# A minibinder against the Rho-binding antiterminator

Target, the Rho-binding antiterminator of Gammaproteobacteria: MSNILRCDLHDYLEIACLYQYQTTLVLSSGEQYSGVPKTTITKNRDGVKYEVLVVDCEGGQVKEIELLRLKSMHVETPHAKFTDVSFI

Starting binder, 76 residues: SEELKEILKLLDKIAKYINEGELRLANKYAQRLAKLLDDEEMKDFVKEIAEGIKNPEQFEAVLAKLKYLEKKLKEQ

Predicted starting complex, target first:
């Protein structure tokens, strides 16, 4: 099993970060976050690498969301290159 | 392995973005590649690739380095 997000799906996140899209992110848990993706980073916990998306959320909160927990992204920004992405 | 397959696709994406002139995305994926690799010598090699992306005069060399790295990874 892969512990990294497929490159095709990762592209959508990088594009959203590059163009600073306003998004609504839904996690597999059902949790939702609205905000602007800023970057992806790779972290290490107990020798296991994982990737997170850094999101500037409404109200000034910064959230780190593990990429493999993402279910979907909806882009609110008008005239974006894409609107809806499924990560599952 | 599935992780190796995604790493090899990442090499293709870096080359694609260089050819399309999306140099910020190409550099970001080179950085992702360096962090995903375990071998420190390969990490340093990818960092050289990332520096070469900043200089259009080096694009042919960068693409050749990407091809070389692909071959080394397949030998694992």
């Amino acid at each position: 099993m892969s512990n990294i997000l497929r490159c095709d799906l990762h592209d959508y996140l990088e594009i959203a970060c590059l163009y600073q899209y306003q998004t609504t992110l839904v996690l597999s848990s059902g949790e939702q976050y609205s905000g602007v993706p800023k970057t992806t980073i790779t972290k290490n916990r107990d020798g296991v690498k994982y990737e997170v998306l850094v999101v500037d959320c409404e109200g000034g909160q910064v959230k780190e969301i593990e990429l493999l927990r993402l279910k979907s992204m909806h882009v609110e920004t008008p005239h974006a290159k894409f609107t809806d992405v499924s990560f599952i | 392995s599935e992780e190796l397959k995604e790493i090899l696709k990442l090499l293709d994406k870096i080359a694609k973005y260089i050819n399309e002139g999306e140099l910020r995305l190409a550099n970001k994926y080179a950085q992702r590649l360096a962090k995903l690799l375990d071998d420190e010598e390969m990490k340093d090699f990818v960092k050289e690739i990332a520096e070469g992306i900043k200089n259009p005069e080096q694009f042919e060399a960068v693409l050749a380095k990407l091809k070389y790295l692909e071959k080394k990874l397949k030998e694992q």

The site includes a loop near the target's N-terminus (S2 to R6), a helical stretch (C7 to Y19) and strand residues T39 to T42, K49 and E51. The binder meets it mainly with helices 1 and 2 and the loop after them. All structures and changes in binding described here are computed, not measured.

## Helix 2 and the start of helix 1

Trial 1, L25F/K35R, leaves predicted binding about the same. On binder helix 2, F25 keeps the contact with target L18 and trades E14 for I15, while R35 adds a hydrogen bond to target T42. Binder K28 loses its bond to the target T40 backbone. The starting design stays.

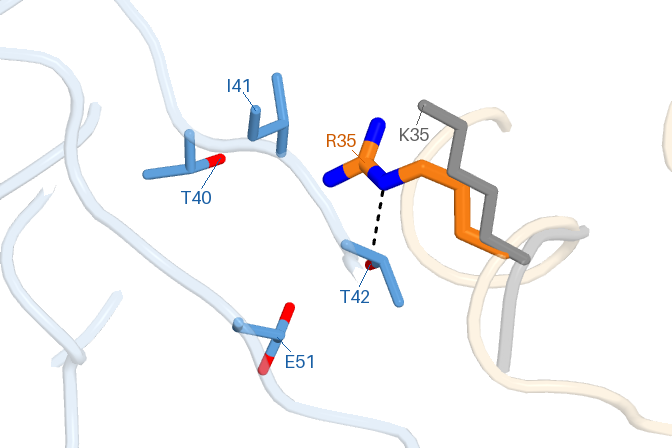
K35R near target T40, I41, T42 and E51, with the old side chain gray, the new one orange and target residues blue. These views use one predicted model apiece and draw its polar contacts as dashes; some don't hold up in repeat predictions, and the text doesn't count them.

Trial 2, E6Q, is computed to be unfavorable and is dropped. Binder E6, on helix 1, lies against target I4 and R6 and hydrogen-bonds to the C7 backbone. With glutamine, the binder cannot be placed reliably. The two side chains are similar in size, so the negative charge probably matters here.

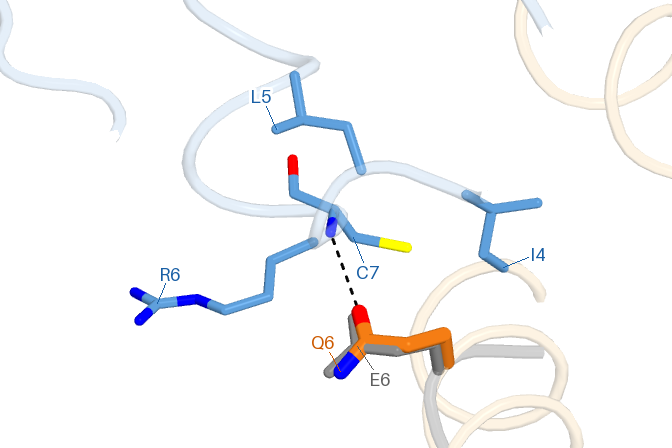
E6Q beside target I4, L5, R6 and C7.

In trial 3, K35E gives a better predicted binder and becomes the best design so far. Like the lysine, E35 rests on target T42 and bonds through its backbone to target K49, while binder K13 loses its salt bridge to target D8. The contacts do not explain the gain, though a negative charge may suit the surroundings of K49.

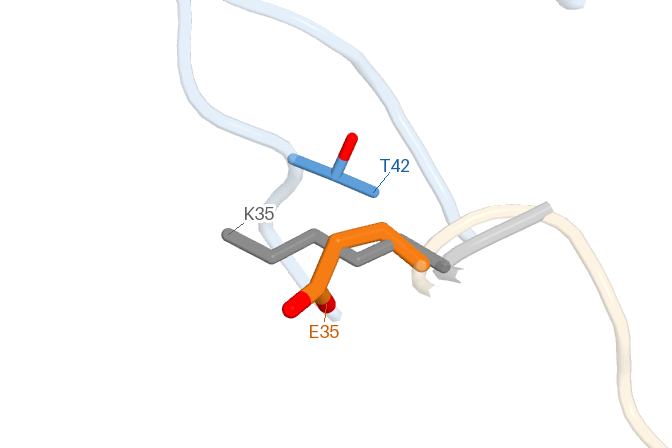
K35E next to target T42.

The modelled interface deteriorates sharply in trial 4, L25M/R32Y, which is discarded. Binder M25 touches target E14 and L18 as leucine does. Binder R32, midway along helix 2, hydrogen-bonds to target H10 and the L5 backbone and forms a salt bridge with E51. Tyrosine retains only contact with H10 and E51 and an uncharged hydrogen bond to E51, making it the likelier cause.

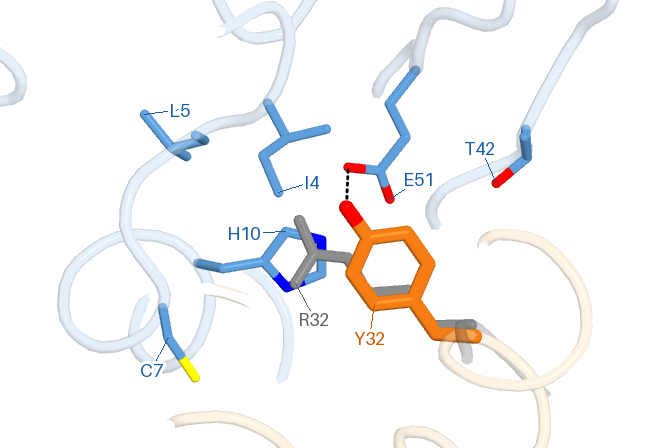
R32Y among target I4, L5, C7, H10, T42 and E51.

## Helix 1 and the target's helical face

Trial 5, Y17F, is computed to be neutral and is not kept. Binder Y17, late in helix 1, touches and hydrogen-bonds to target D11, whereas phenylalanine makes no lasting contact. The bond appears dispensable, although shifts elsewhere may compensate.

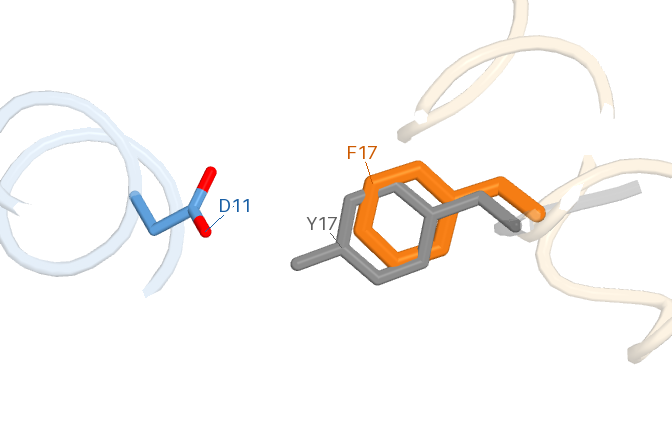
Y17F near target D11.

With L10I/Y17E in trial 6, the modelled interface improves, and both substitutions are carried forward. Binder I10 only grazes target C7, which leucine rests against, and E17 has no steady partner. Farther away, binder E35 gains hydrogen bonds to the side chain and backbone of target T42. These may help, but neither substitution can be credited alone.

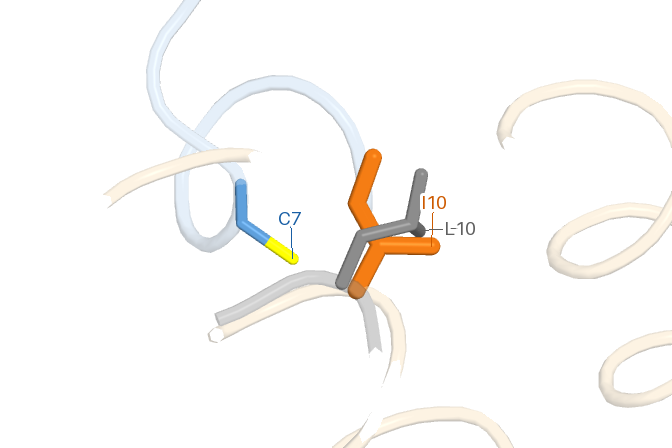
L10I beside target C7.

Trial 7, E2D, makes no appreciable difference to predicted binding and is set aside. Either acid at the tip of binder helix 1 touches target S2, suggesting that length matters little at this edge.

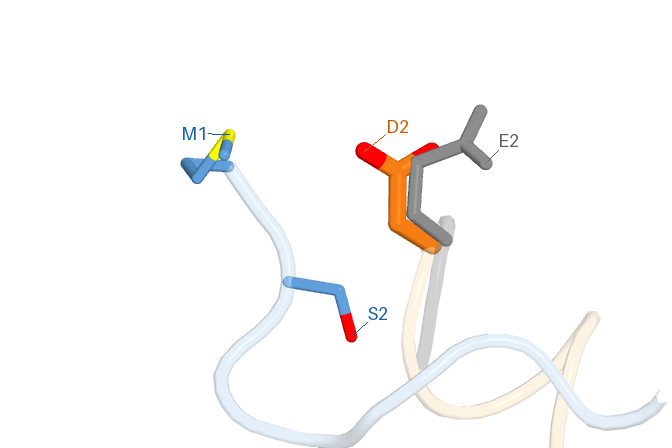
E2D near target M1 and S2.

## Polar contacts of both helices

K28R, in trial 8, is computed to be favorable and joins the best design so far. Binder K28 lies against target E14 and hydrogen-bonds to T39 and the T40 backbone. Arginine keeps these contacts and adds a salt bridge to E14 and a bond to the T40 side chain. Its broad guanidinium group probably serves the target's helix and strand at once.

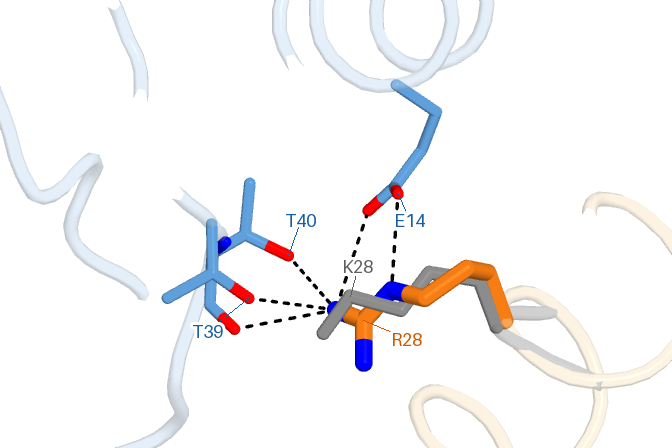
K28R with target E14, T39 and T40.

Trial 9, K13Y/R32H, yields a much poorer predicted binder, with no dependable placement on the target, and is dropped. The substitutions remove the side chains that form salt bridges with target D11 (binder K13) and E51 (binder R32). Either loss could be responsible.

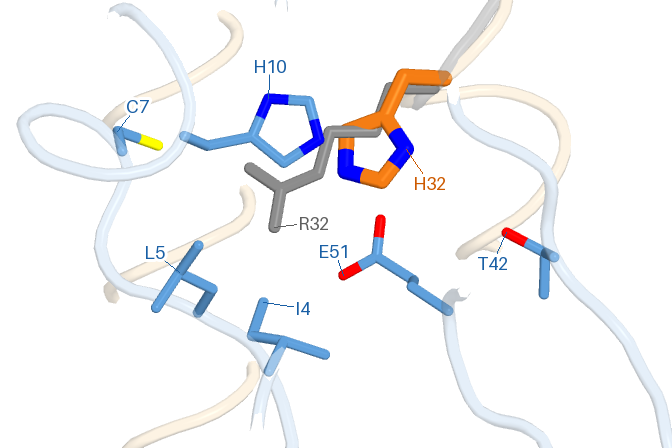
R32H laid onto the earlier design's pose, with target I4, L5, C7, H10, T42 and E51.

Trial 10, E6S/R24K, is computed to be strongly unfavorable and is not kept. Binder K24 touches target L18 as arginine does. The short binder S6 still meets target I4 but loses R6 and the bond to the C7 backbone, and binder K9 also leaves C7. This points toward position 6.

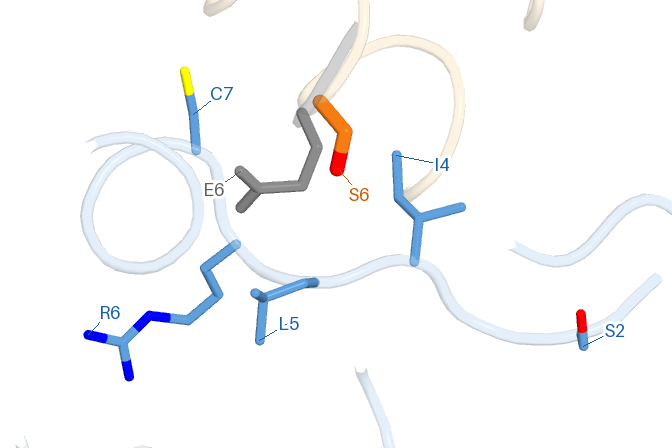
E6S beside target S2, I4, L5, R6 and C7.

In trial 11, R32T alone makes a far poorer predicted binder and is discarded. No reliable complex emerges. Threonine is uncharged and presumably too short to link target L5, H10 and E51, so changing this arginine is enough to undo the modelled interface.

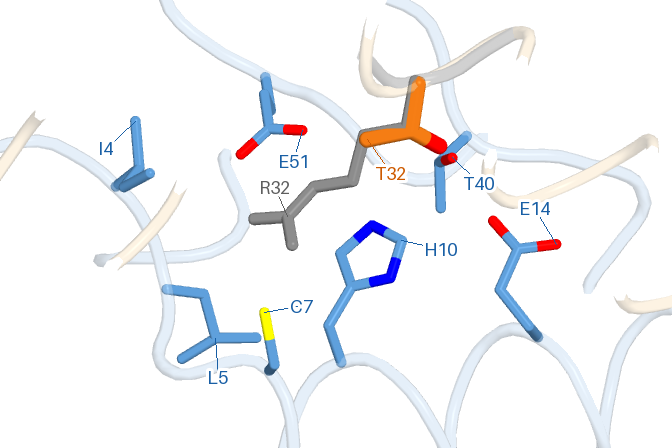
R32T laid onto the earlier design's pose, with target I4, L5, C7, H10, E14, T40 and E51.

Trial 12, R32L/D38Q, is also computed to be highly unfavorable and is dropped, its binding geometry left uncertain. Leucine cannot make the polar bonds of binder R32, and glutamine removes the charge that pairs binder loop residue D38 with target K49. Given trial 11, position 32 could account for the result by itself.

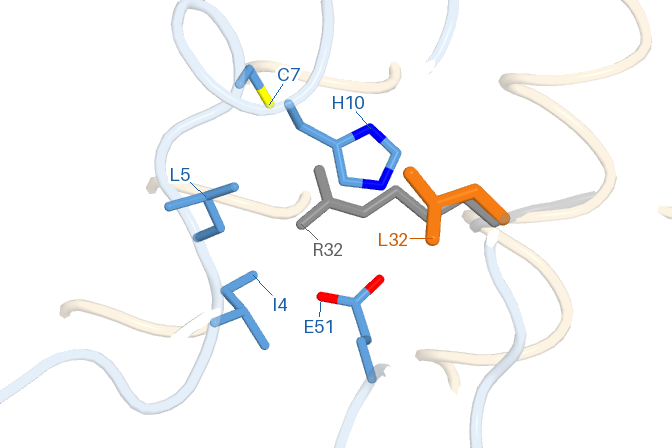
R32L laid onto the earlier design's pose, with target I4, L5, C7, H10 and E51.

## Around target C7, D11 and K49

Predicted binding is essentially unchanged by I10M in trial 13, so isoleucine stays. Methionine on binder helix 1 makes fuller contact with target C7, but that alone seems to count for little.

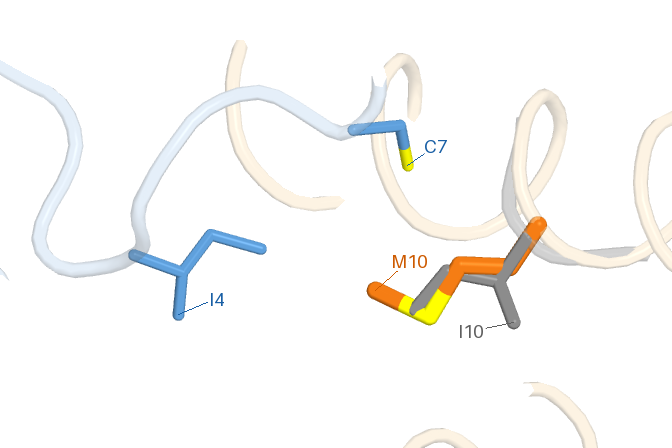
I10M near target I4 and C7.

In trial 14, E35Y/D38W, the modelled interface deteriorates greatly, and the pair is discarded. Binder Y35 still rests on target T42 but loses the hydrogen bonds to T42 and K49. Binder W38 only brushes target K49, where aspartate forms a salt bridge. This patch seems to prefer acids to bulky aromatics, though the two effects cannot be separated.

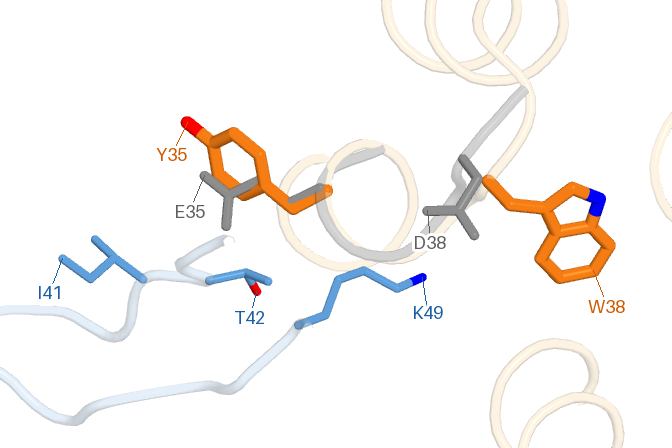
E35Y and D38W with target I41, T42 and K49.

Trial 15, Y29F/L37A, gives a poorer predicted binder and is not kept. On binder helix 2, F29 lies against target D11 and E14 but lacks tyrosine's hydrogen bond to D11. Binder A37 preserves the backbone bond to target K49, although its smaller side chain might support the loop less well. The cause remains open.

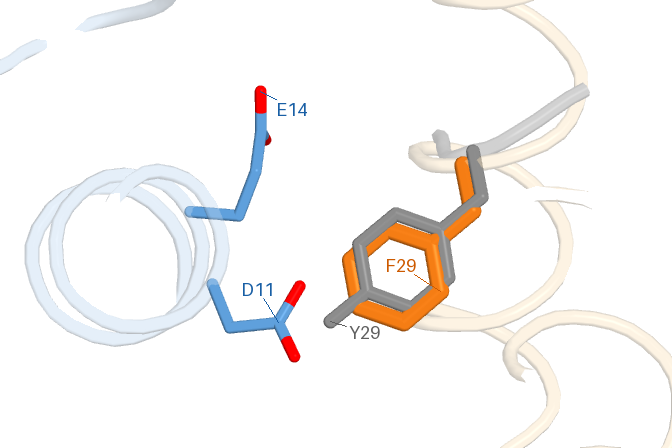
Y29F beside target D11 and E14.

E6A, in trial 16, is computed to be very unfavorable and is dropped. Like serine, alanine keeps target I4 but loses R6 and the C7 backbone bond, and binder K9 again leaves C7. Together with E6Q, this suggests that the position needs both glutamate's reach and its charge.

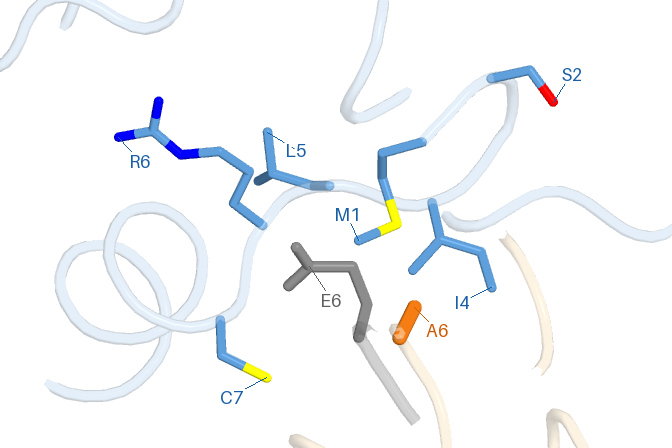
E6A with target M1, S2, I4, L5, R6 and C7.

Trial 17, I10L/Y29M, produces a better predicted binder, and both substitutions are carried forward. The restored binder L10 sits against target C7, and binder K13 regains its salt bridge to target D8. Binder M29 gives up target E14 and the hydrogen bond to D11, which it only skims. That bond is evidently not essential, but the gain cannot be assigned to either substitution.

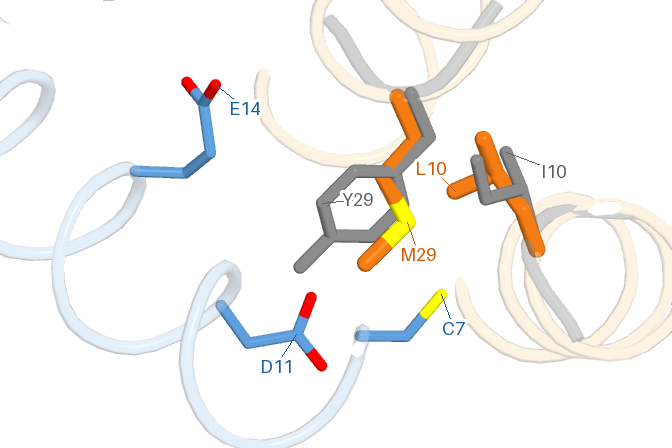
Y29M and I10L near target C7, D11 and E14.

The modelled interface deteriorates in trial 18, I7L/L10I, and the pair is not kept. Binder position 7 goes from no steady contact to brushing target I4, and I10 still touches target C7. However, binder K9 loses C7, and binder K13 loses its salt bridge to target D8 and its close packing with D11. Helix 1 may sit less well, through either substitution.

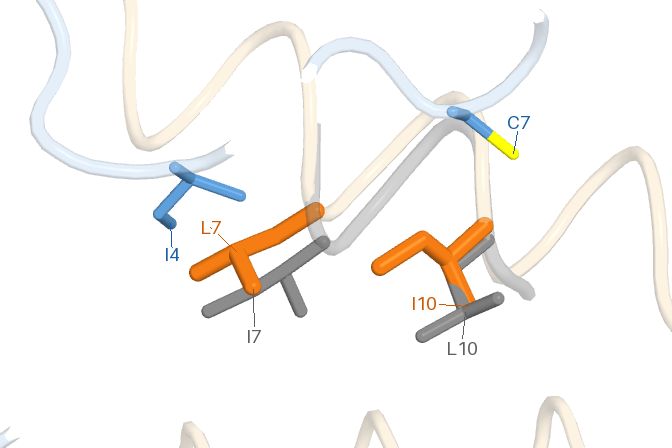
L10I and I7L near target I4 and C7.

## The whole interface

The best design overall comes from trial 17. It carries Y17E/K28R/Y29M/K35E and is a far better predicted binder than the start, with a confidently modelled interface.

Final sequence: SEELKEILKLLDKIAKEINEGELRLANRMAQRLAELLDDEEMKDFVKEIAEGIKNPEQFEAVLAKLKYLEKKLKEQ

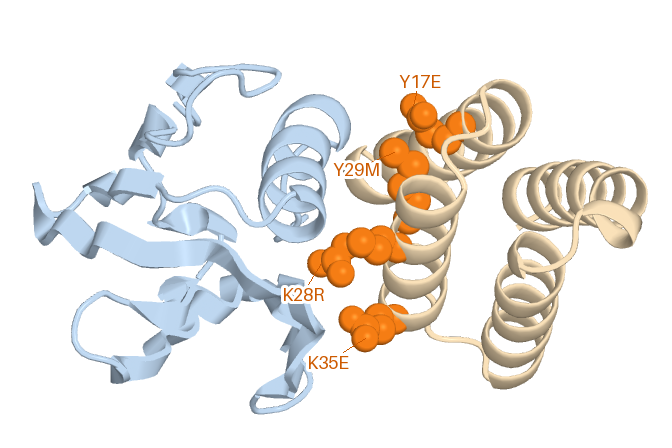
The final complex, with the target pale blue, the binder pale orange and side chains that differ from the start as orange spheres.

The predictions favor a binder anchored by charged side chains. The clearest needs are arginine at binder position 32, linking target L5, H10 and E51, and glutamate at 6, beside target R6 and the C7 backbone. Arginine is preferred to lysine at 28, facing target E14 and T39, and glutamate to lysine at 35, by target T42 and K49. Binder K13 (pairing with target D8 and D11) and D38 (with target K49) look worth keeping, though neither is tested alone.

Nonpolar side chains suit binder position 10, against target C7, and 25, against target L18, with some apparent latitude in shape. The tyrosine hydrogen bonds from binder positions 17 and 29 to target D11 can be given up. The predictions argue against shortening or neutralizing binder E6, replacing binder R32, or placing large aromatics at 35 and 38 together.